Substitutions in a minibinder against an alphaproteobacterial DUF1330 protein

The binder covers a largely helical surface of its target, a DUF1330 domain-containing protein from Alphaproteobacteria. Small and nonpolar residues form the middle of this surface, and several arginines lie toward one end. All structures and effects on binding are computed rather than measured.

Target sequence: MTAFYIARVDITDRETYAEYARIAPGTVIAHGGKYRVRDGRTKTLEGKENNARNVVIEFPSFAQAEAWYNSPEYQAIIPTRQEASESDHFIVEGYW

Starting binder sequence: SNFYEKLIIEFIAGLLLLLKLMKKLGKDSPEEIEDAVKMYIDWFAEYAEEQLELEEEEEEEEEQ

Here is the predicted structure of the unmutated complex.
């Protein structure tokens, strides 16, 4: 059953965030992740206007999404991402 | 080094990192490697387009 990593990222330091962004996709793809949304066009329908970067990554399973997140190579770049942004991150199981 | 050289270096470094991680994870079949490289190329194309747009905006601001 597929799983999705979902994040809304408010980038506060673009140069520092770029350091994270150069490394992150290799860790995602190596663990079987597929980017489905990466800062695509966003329209706010209700609530406060939000220009955050939206990221959705599909993994073949919840366990693979967890293995990616907990991998040494991804864990190593989390501090850089956290210095450069304010964001929420979670993994949710897909419908099928 | 110039802007395009930086992009090329970033592409190569990121691709090598991907291949290293796939080997570490035992994902070394030709099909797995081909699929991963294609996905990385697609991702990098979007990244490079963003960097190119930002570079053009900075040049316009400096000229004013």

The 64-residue binder meets the target with two helices and their connecting loop. Each mutant is made from the baseline, the best design so far, and replaces it only if predicted to bind better.

The first mutant changes methionine 22 to isoleucine, at a first-helix position resting on target Ala30. The binder is predicted to hold the target less firmly. Isoleucine still touches Ala30, so the contacts do not explain the loss.

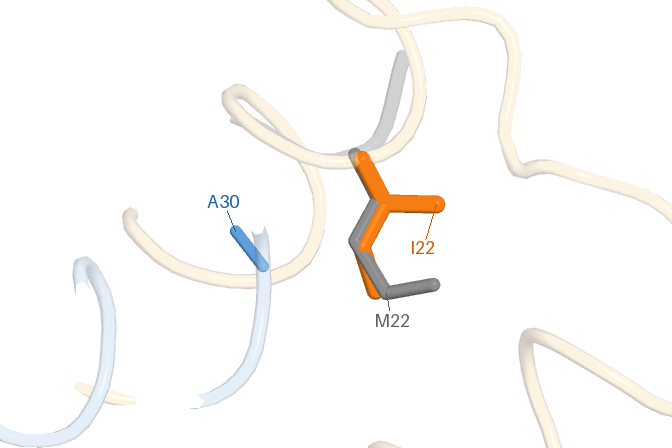
Methionine 22 to isoleucine beside target Ala30, with the old side chain gray, the new one orange and the target blue. Dashes in these pictures mark polar contacts in a single prediction; the text goes by what most predictions agree on, which may be fewer bonds.

In the second helix, alanine 36 to leucine accompanies tryptophan 43 to valine. The alanine grazes target Ile29, while the tryptophan covers target Ala21, Pro25, Tyr35 and Arg38. The pair greatly weakens predicted binding. Leucine settles against Ile29, but valine misses Ala21, and binder Glu10 and Met22 lose their respective links to target Arg22 and Ala30. Valine may be too small to replace the ring, or leucine may crowd the interface.

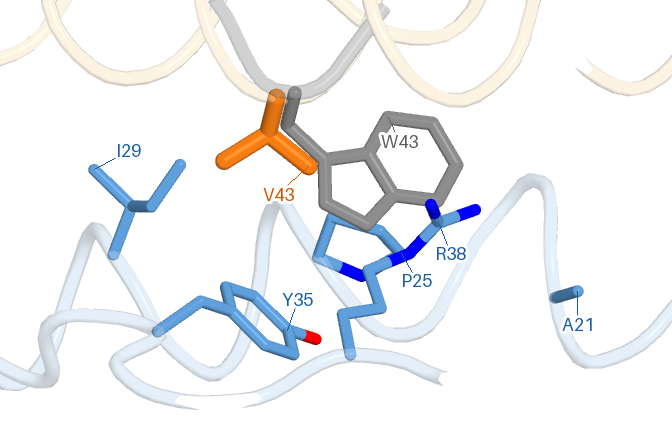
Tryptophan 43 to valine, with target Ala21, Pro25, Ile29, Tyr35 and Arg38.

Lysine 27 to arginine, in the loop, is paired with methionine 39 to glutamine, in the second helix. The lysine hydrogen-bonds to the backbone of target Ala30, and the methionine lies against target Ile29 and Lys34. This mutant is predicted to be the stronger binder and becomes the baseline. The old contacts persist, and hydrogen bonds to the target backbone are added, from arginine to Ile29 and from glutamine to Gly33 and Tyr35. Either side chain may help by pairing with exposed backbone.

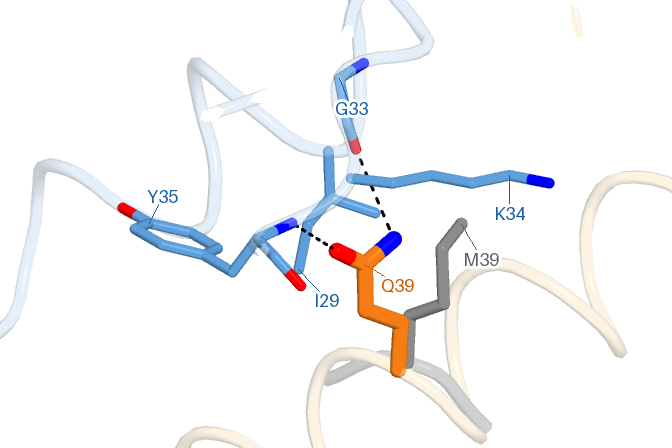
Methionine 39 to glutamine, with target Ile29, Gly33, Lys34 and Tyr35.

Leucine 17 to lysine comes with glutamate 46 to glutamine. The first-helix leucine touches target Ile23, and the second-helix glutamate only brushes target Arg38. The mutant is modelled as a worse binder than the baseline. Glutamine remains marginal, lysine finds no stable partner, and binder Leu21 and Trp43 lose target Thr27 and Tyr35, respectively. A charge beside nonpolar Ile23 is a plausible cause.

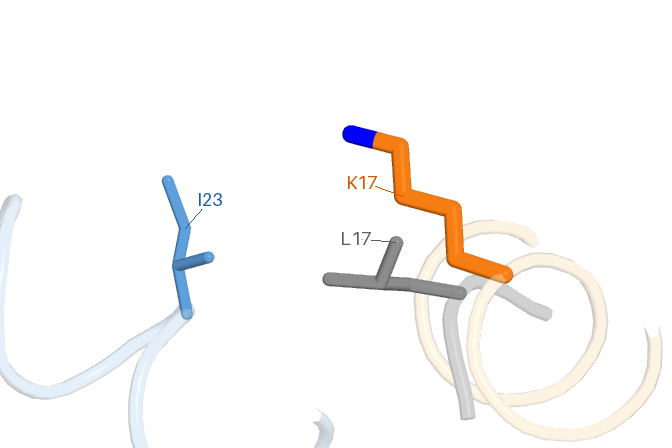
Leucine 17 to lysine, with target Ile23.

Leucine 18 to phenylalanine is combined with glutamate 50 to glutamine. The first-helix leucine sits on target Gly26, Ile29 and Ala30; the second-helix glutamate forms salt bridges with target Arg38 and Arg53. With both installed, the binder is expected to prove far inferior. Phenylalanine keeps the leucine's partners, but glutamine disengages, and a new bridge from binder Glu46 to Arg38 apparently cannot compensate. Lost charge pairing and added bulk may both contribute.

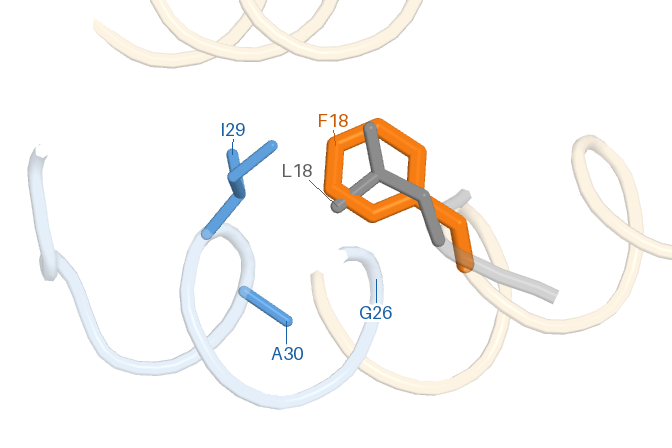
Leucine 18 to phenylalanine, with target Gly26, Ile29 and Ala30.

Leucine 54 to tryptophan alters a second-helix residue lying against target Arg14. Predicted recognition of the target is better, and the substitution is carried forward. Tryptophan keeps Arg14 and reaches target Ile11, while binder Tyr47 settles onto target Ala21. The broad ring probably buries surface beyond the reach of leucine.

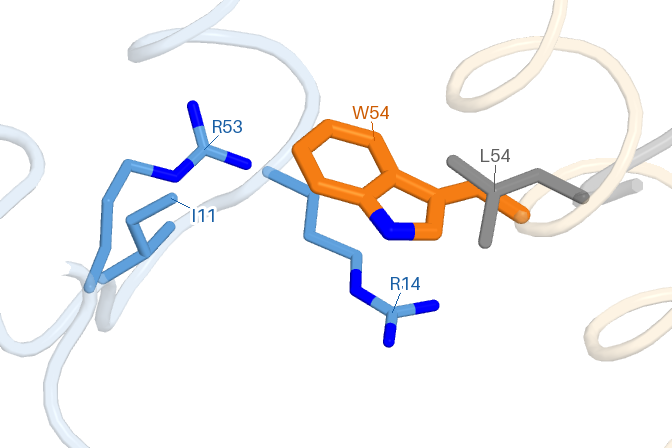
Leucine 54 to tryptophan, with target Ile11, Arg14 and Arg53.

Leucine 17 to alanine shortens the side chain that touches target Ile23. The binder is predicted to hold the target just as firmly. Alanine makes no lasting contact, suggesting that leucine contributes little here and that the earlier lysine-containing mutant suffers from more than its removal.

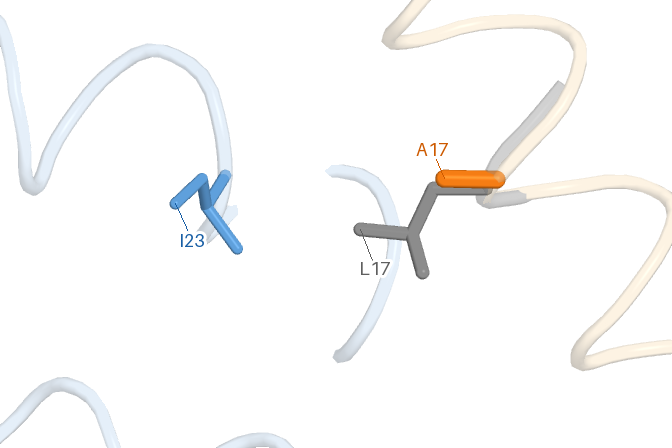
Leucine 17 to alanine, with target Ile23.

Glutamate 10 to aspartate shortens a first-helix acid that rests on target Arg22. The substitution has essentially no effect on predicted binding. Aspartate touches the same arginine and forms a salt bridge with it, so either acid appears to suit the position.

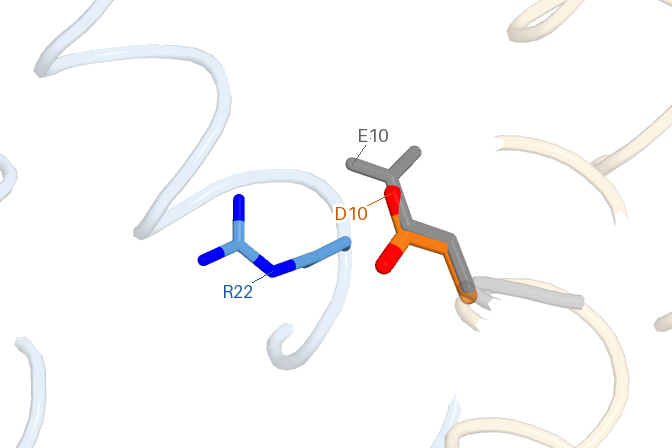
Glutamate 10 to aspartate, with target Arg22.

Tyrosine 40 to valine and glutamate 57 to glycine both fall in the second helix, where the tyrosine contacts target Ile29 and the glutamate pairs with target Arg14. This mutant is computed to be much the weaker binder. Valine scarcely reaches Ile29, the salt bridge disappears, and binder Gln39 loses its hold on target Gly33, Lys34 and Tyr35. Reduced packing, lost charge and the poor helix propensity of glycine could each play a part.

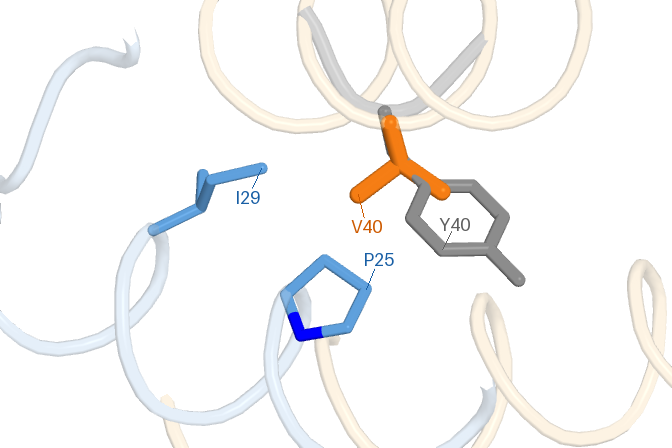
Tyrosine 40 to valine, with target Pro25 and Ile29.

Tyrosine 40 to phenylalanine removes only the hydroxyl from the ring on target Ile29. The mutant is modelled as about as good a binder as the baseline. The ring still meets Ile29, although binder Gln39 loses its hydrogen bonds to the target backbone. Neither the hydroxyl nor those bonds seem essential.

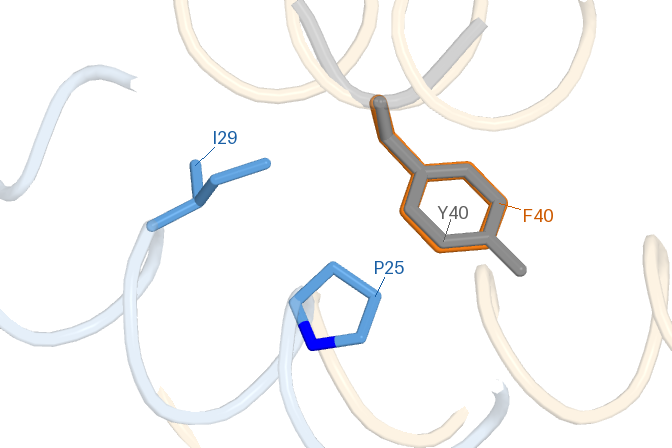
Tyrosine 40 to phenylalanine, with target Pro25 and Ile29.

Leucine 17 to phenylalanine is paired with glutamate 58 to lysine. The leucine touches target Ile23, whereas the glutamate, late in the second helix, has no regular target partner. The resulting binder is expected to prove superior, and both substitutions enter the baseline. Phenylalanine spans target Ile23, Gly26, Thr27 and Glu73, while lysine stays unengaged. The ring is the more obvious explanation, but its effect is not separated from the charge reversal.

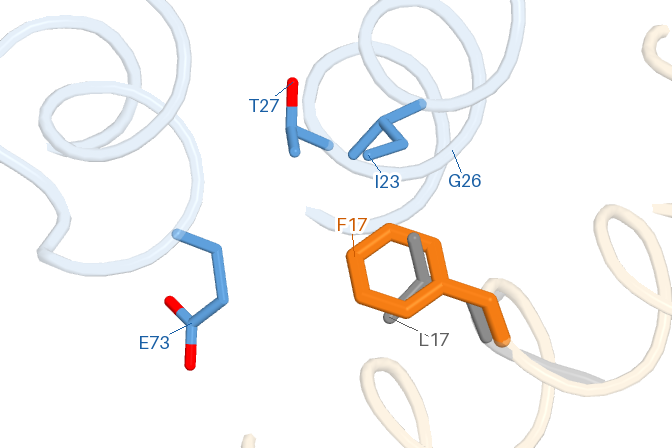
Leucine 17 to phenylalanine, with target Ile23, Gly26, Thr27 and Glu73.

Lysine 24 to tyrosine replaces a first-helix residue that forms a salt bridge with target Glu73. Predicted recognition is essentially intact. Tyrosine makes no persistent contact, and binder Phe17 also parts from Glu73, suggesting that these interactions add little.

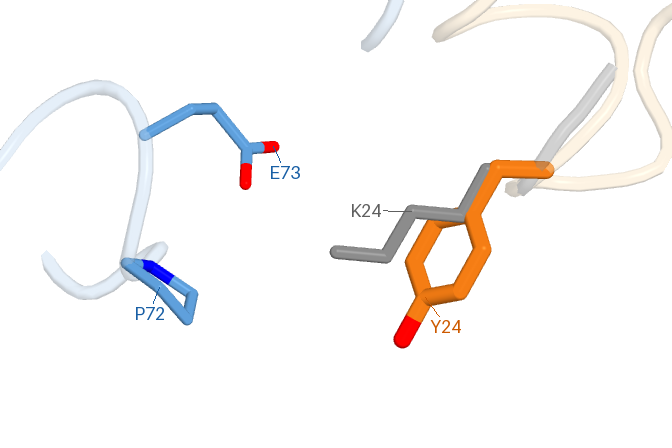
Lysine 24 to tyrosine, with target Pro72 and Glu73.

Tryptophan 43 to phenylalanine and tyrosine 47 to valine alter adjacent turns of the second helix. Both original rings touch target Ala21, and the tryptophan also covers target Pro25, Tyr35 and Arg38. The pair sharply weakens predicted binding. Phenylalanine retains all but Ala21, which valine only skims. As in the earlier Trp43 mutant, a large loss accompanies reduced coverage of Ala21, so this patch may need bulky side chains.

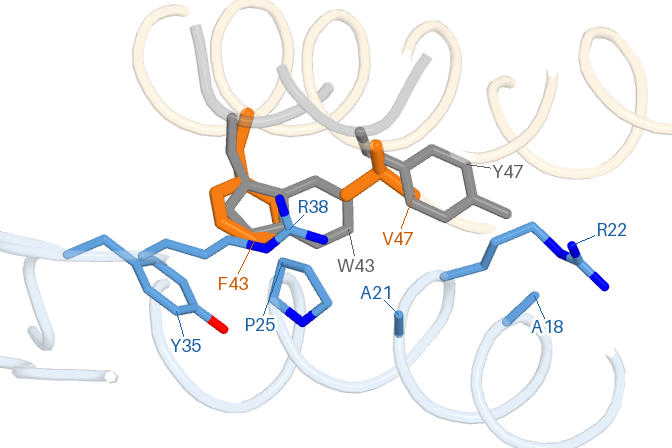
Tryptophan 43 to phenylalanine and tyrosine 47 to valine, with target Ala18, Ala21, Arg22, Pro25, Tyr35 and Arg38.

Arginine 27 to methionine is combined with the reversion of tryptophan 54 to leucine. The arginine bonds to the backbone of target Ala30, and the tryptophan lies on target Ile11 and Arg14. The binder is predicted to hold the target less firmly. The methionine side chain cannot donate a hydrogen bond, and leucine misses Ile11. This fits the earlier gain from tryptophan alone, leaving the share due to arginine uncertain.

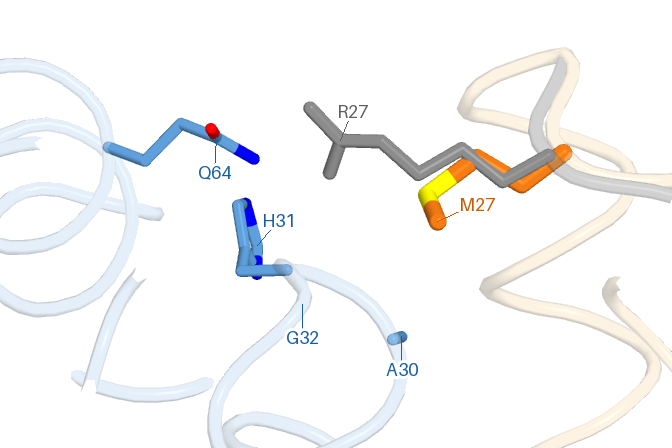
Arginine 27 to methionine, with target Ala30, His31, Gly32 and Gln64.

Leucine 21 to lysine and leucine 25 to phenylalanine lie in the first helix. The former leucine contacts target Thr27, Ala30 and Glu73, and the latter target Ala30 and His31. The mutant is modelled as a far worse binder than the baseline. Phenylalanine preserves its position's contacts, but lysine keeps only Glu73. Lost nonpolar packing at position 21 is a likely cause, though the larger ring may contribute.

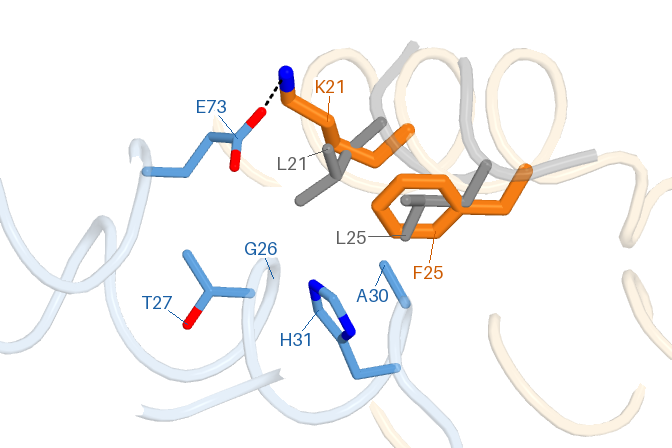
Leucine 21 to lysine and leucine 25 to phenylalanine, with target Gly26, Thr27, Ala30, His31 and Glu73.

Phenylalanine 17 to methionine and leucine 21 to aspartate change residues that together cover target Ile23, Gly26, Thr27, Ala30 and Glu73. With both installed, the binder is expected to prove inferior. Methionine makes no stable contact, and aspartate sits near Glu73, which loses its bridge to binder Lys24. Charge repulsion probably compounds the lost packing.

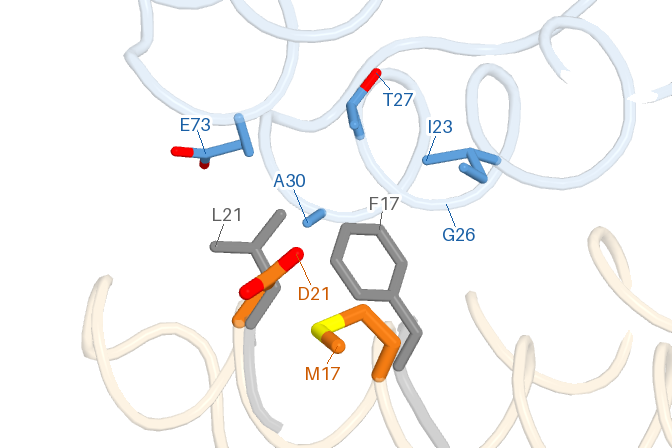
Phenylalanine 17 to methionine and leucine 21 to aspartate, with target Ile23, Gly26, Thr27, Ala30 and Glu73.

Tyrosine 40 to phenylalanine returns alongside glutamate 50 to isoleucine. The tyrosine touches target Ile29, and the glutamate bridges target Arg38 and Arg53 near target Asp39. Predicted recognition is poorer. Phenylalanine keeps Ile29, but isoleucine hardly reaches the arginines, and binder Glu46 pairs with Arg38 instead. Because the phenylalanine alone is neutral in an earlier baseline, removal of the acid is the probable cause.

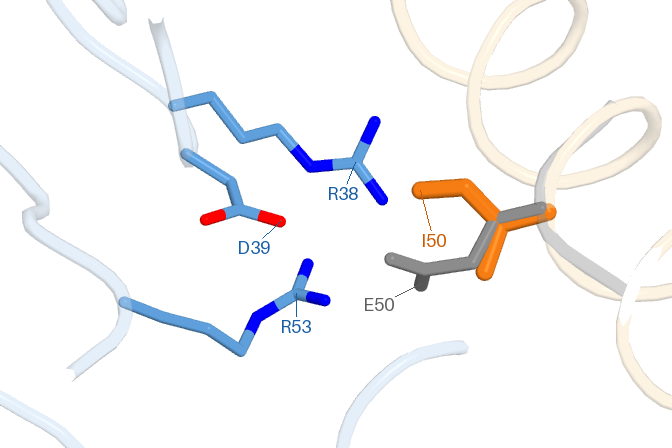
Glutamate 50 to isoleucine, with target Arg38, Asp39 and Arg53.

Phenylalanine 17 to tyrosine adds a hydroxyl to the ring spanning target Ile23, Gly26, Thr27 and Glu73. The binder is predicted to hold the target about as firmly. Tyrosine retains only Ile23, so an aromatic ring may matter more here than its exact set of partners.

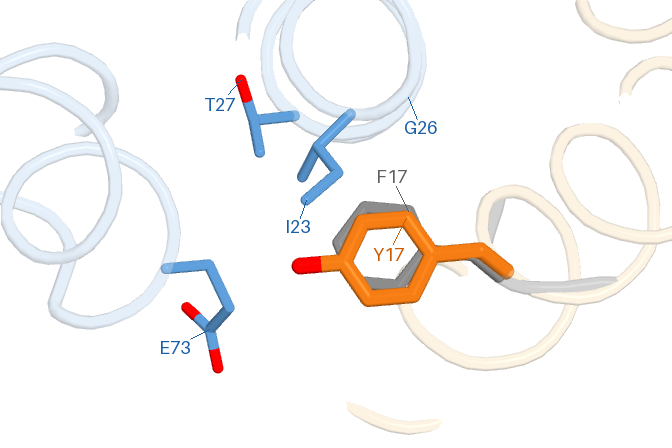
Phenylalanine 17 to tyrosine, with target Ile23, Gly26, Thr27 and Glu73.

Leucine 18 to proline changes the residue seated on target Gly26, Ile29 and Ala30. The substitution weakens predicted binding. Proline touches only Gly26 and, lacking a backbone amide hydrogen, probably also disturbs the first helix.

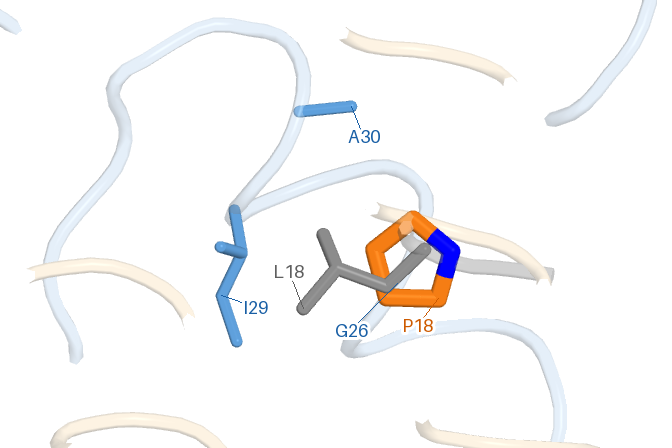
Leucine 18 to proline, with target Gly26, Ile29 and Ala30.

The best design carries leucine 17 to phenylalanine, lysine 27 to arginine, methionine 39 to glutamine, leucine 54 to tryptophan and glutamate 58 to lysine. It is predicted to bind far better than the starting design, with a confidently modelled interface.

Final binder sequence: SNFYEKLIIEFIAGLLFLLKLMKKLGRDSPEEIEDAVKQYIDWFAEYAEEQLEWEEEKEEEEEQ

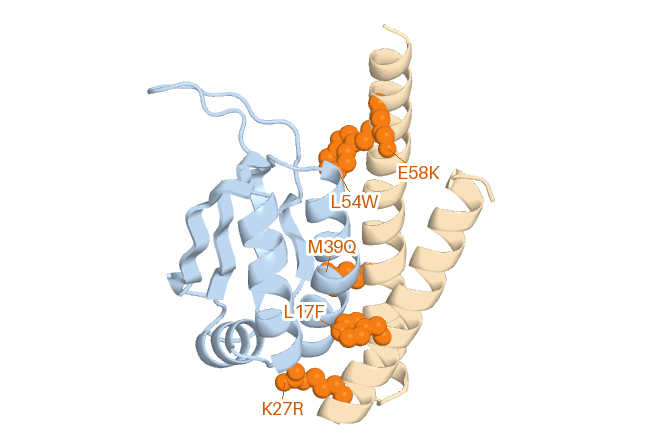
The final complex, with the target pale blue, the binder pale orange and side chains that differ from the start as orange spheres.

The predictions favor a nonpolar first-helix face over the target stretch from Ile23 to His31, with an aromatic ring at binder position 17, leucines at 18, 21 and 25, and methionine at 22. Binder Arg27 and Gln39 are favored as a pair beside the target backbone. Along the second helix, the preference is for rings at 40 and 47, tryptophans at 43 and 54, and glutamates at 50 and 57 facing target arginines, although much of this evidence comes from double mutants. Binder position 10 accepts either acid, and the salt bridge from position 24 appears dispensable. The predictions disfavor charges at 17 or 21, proline at 18, isoleucine at 22, shrinking the second-helix rings to small aliphatic residues, and removing the acid at 50.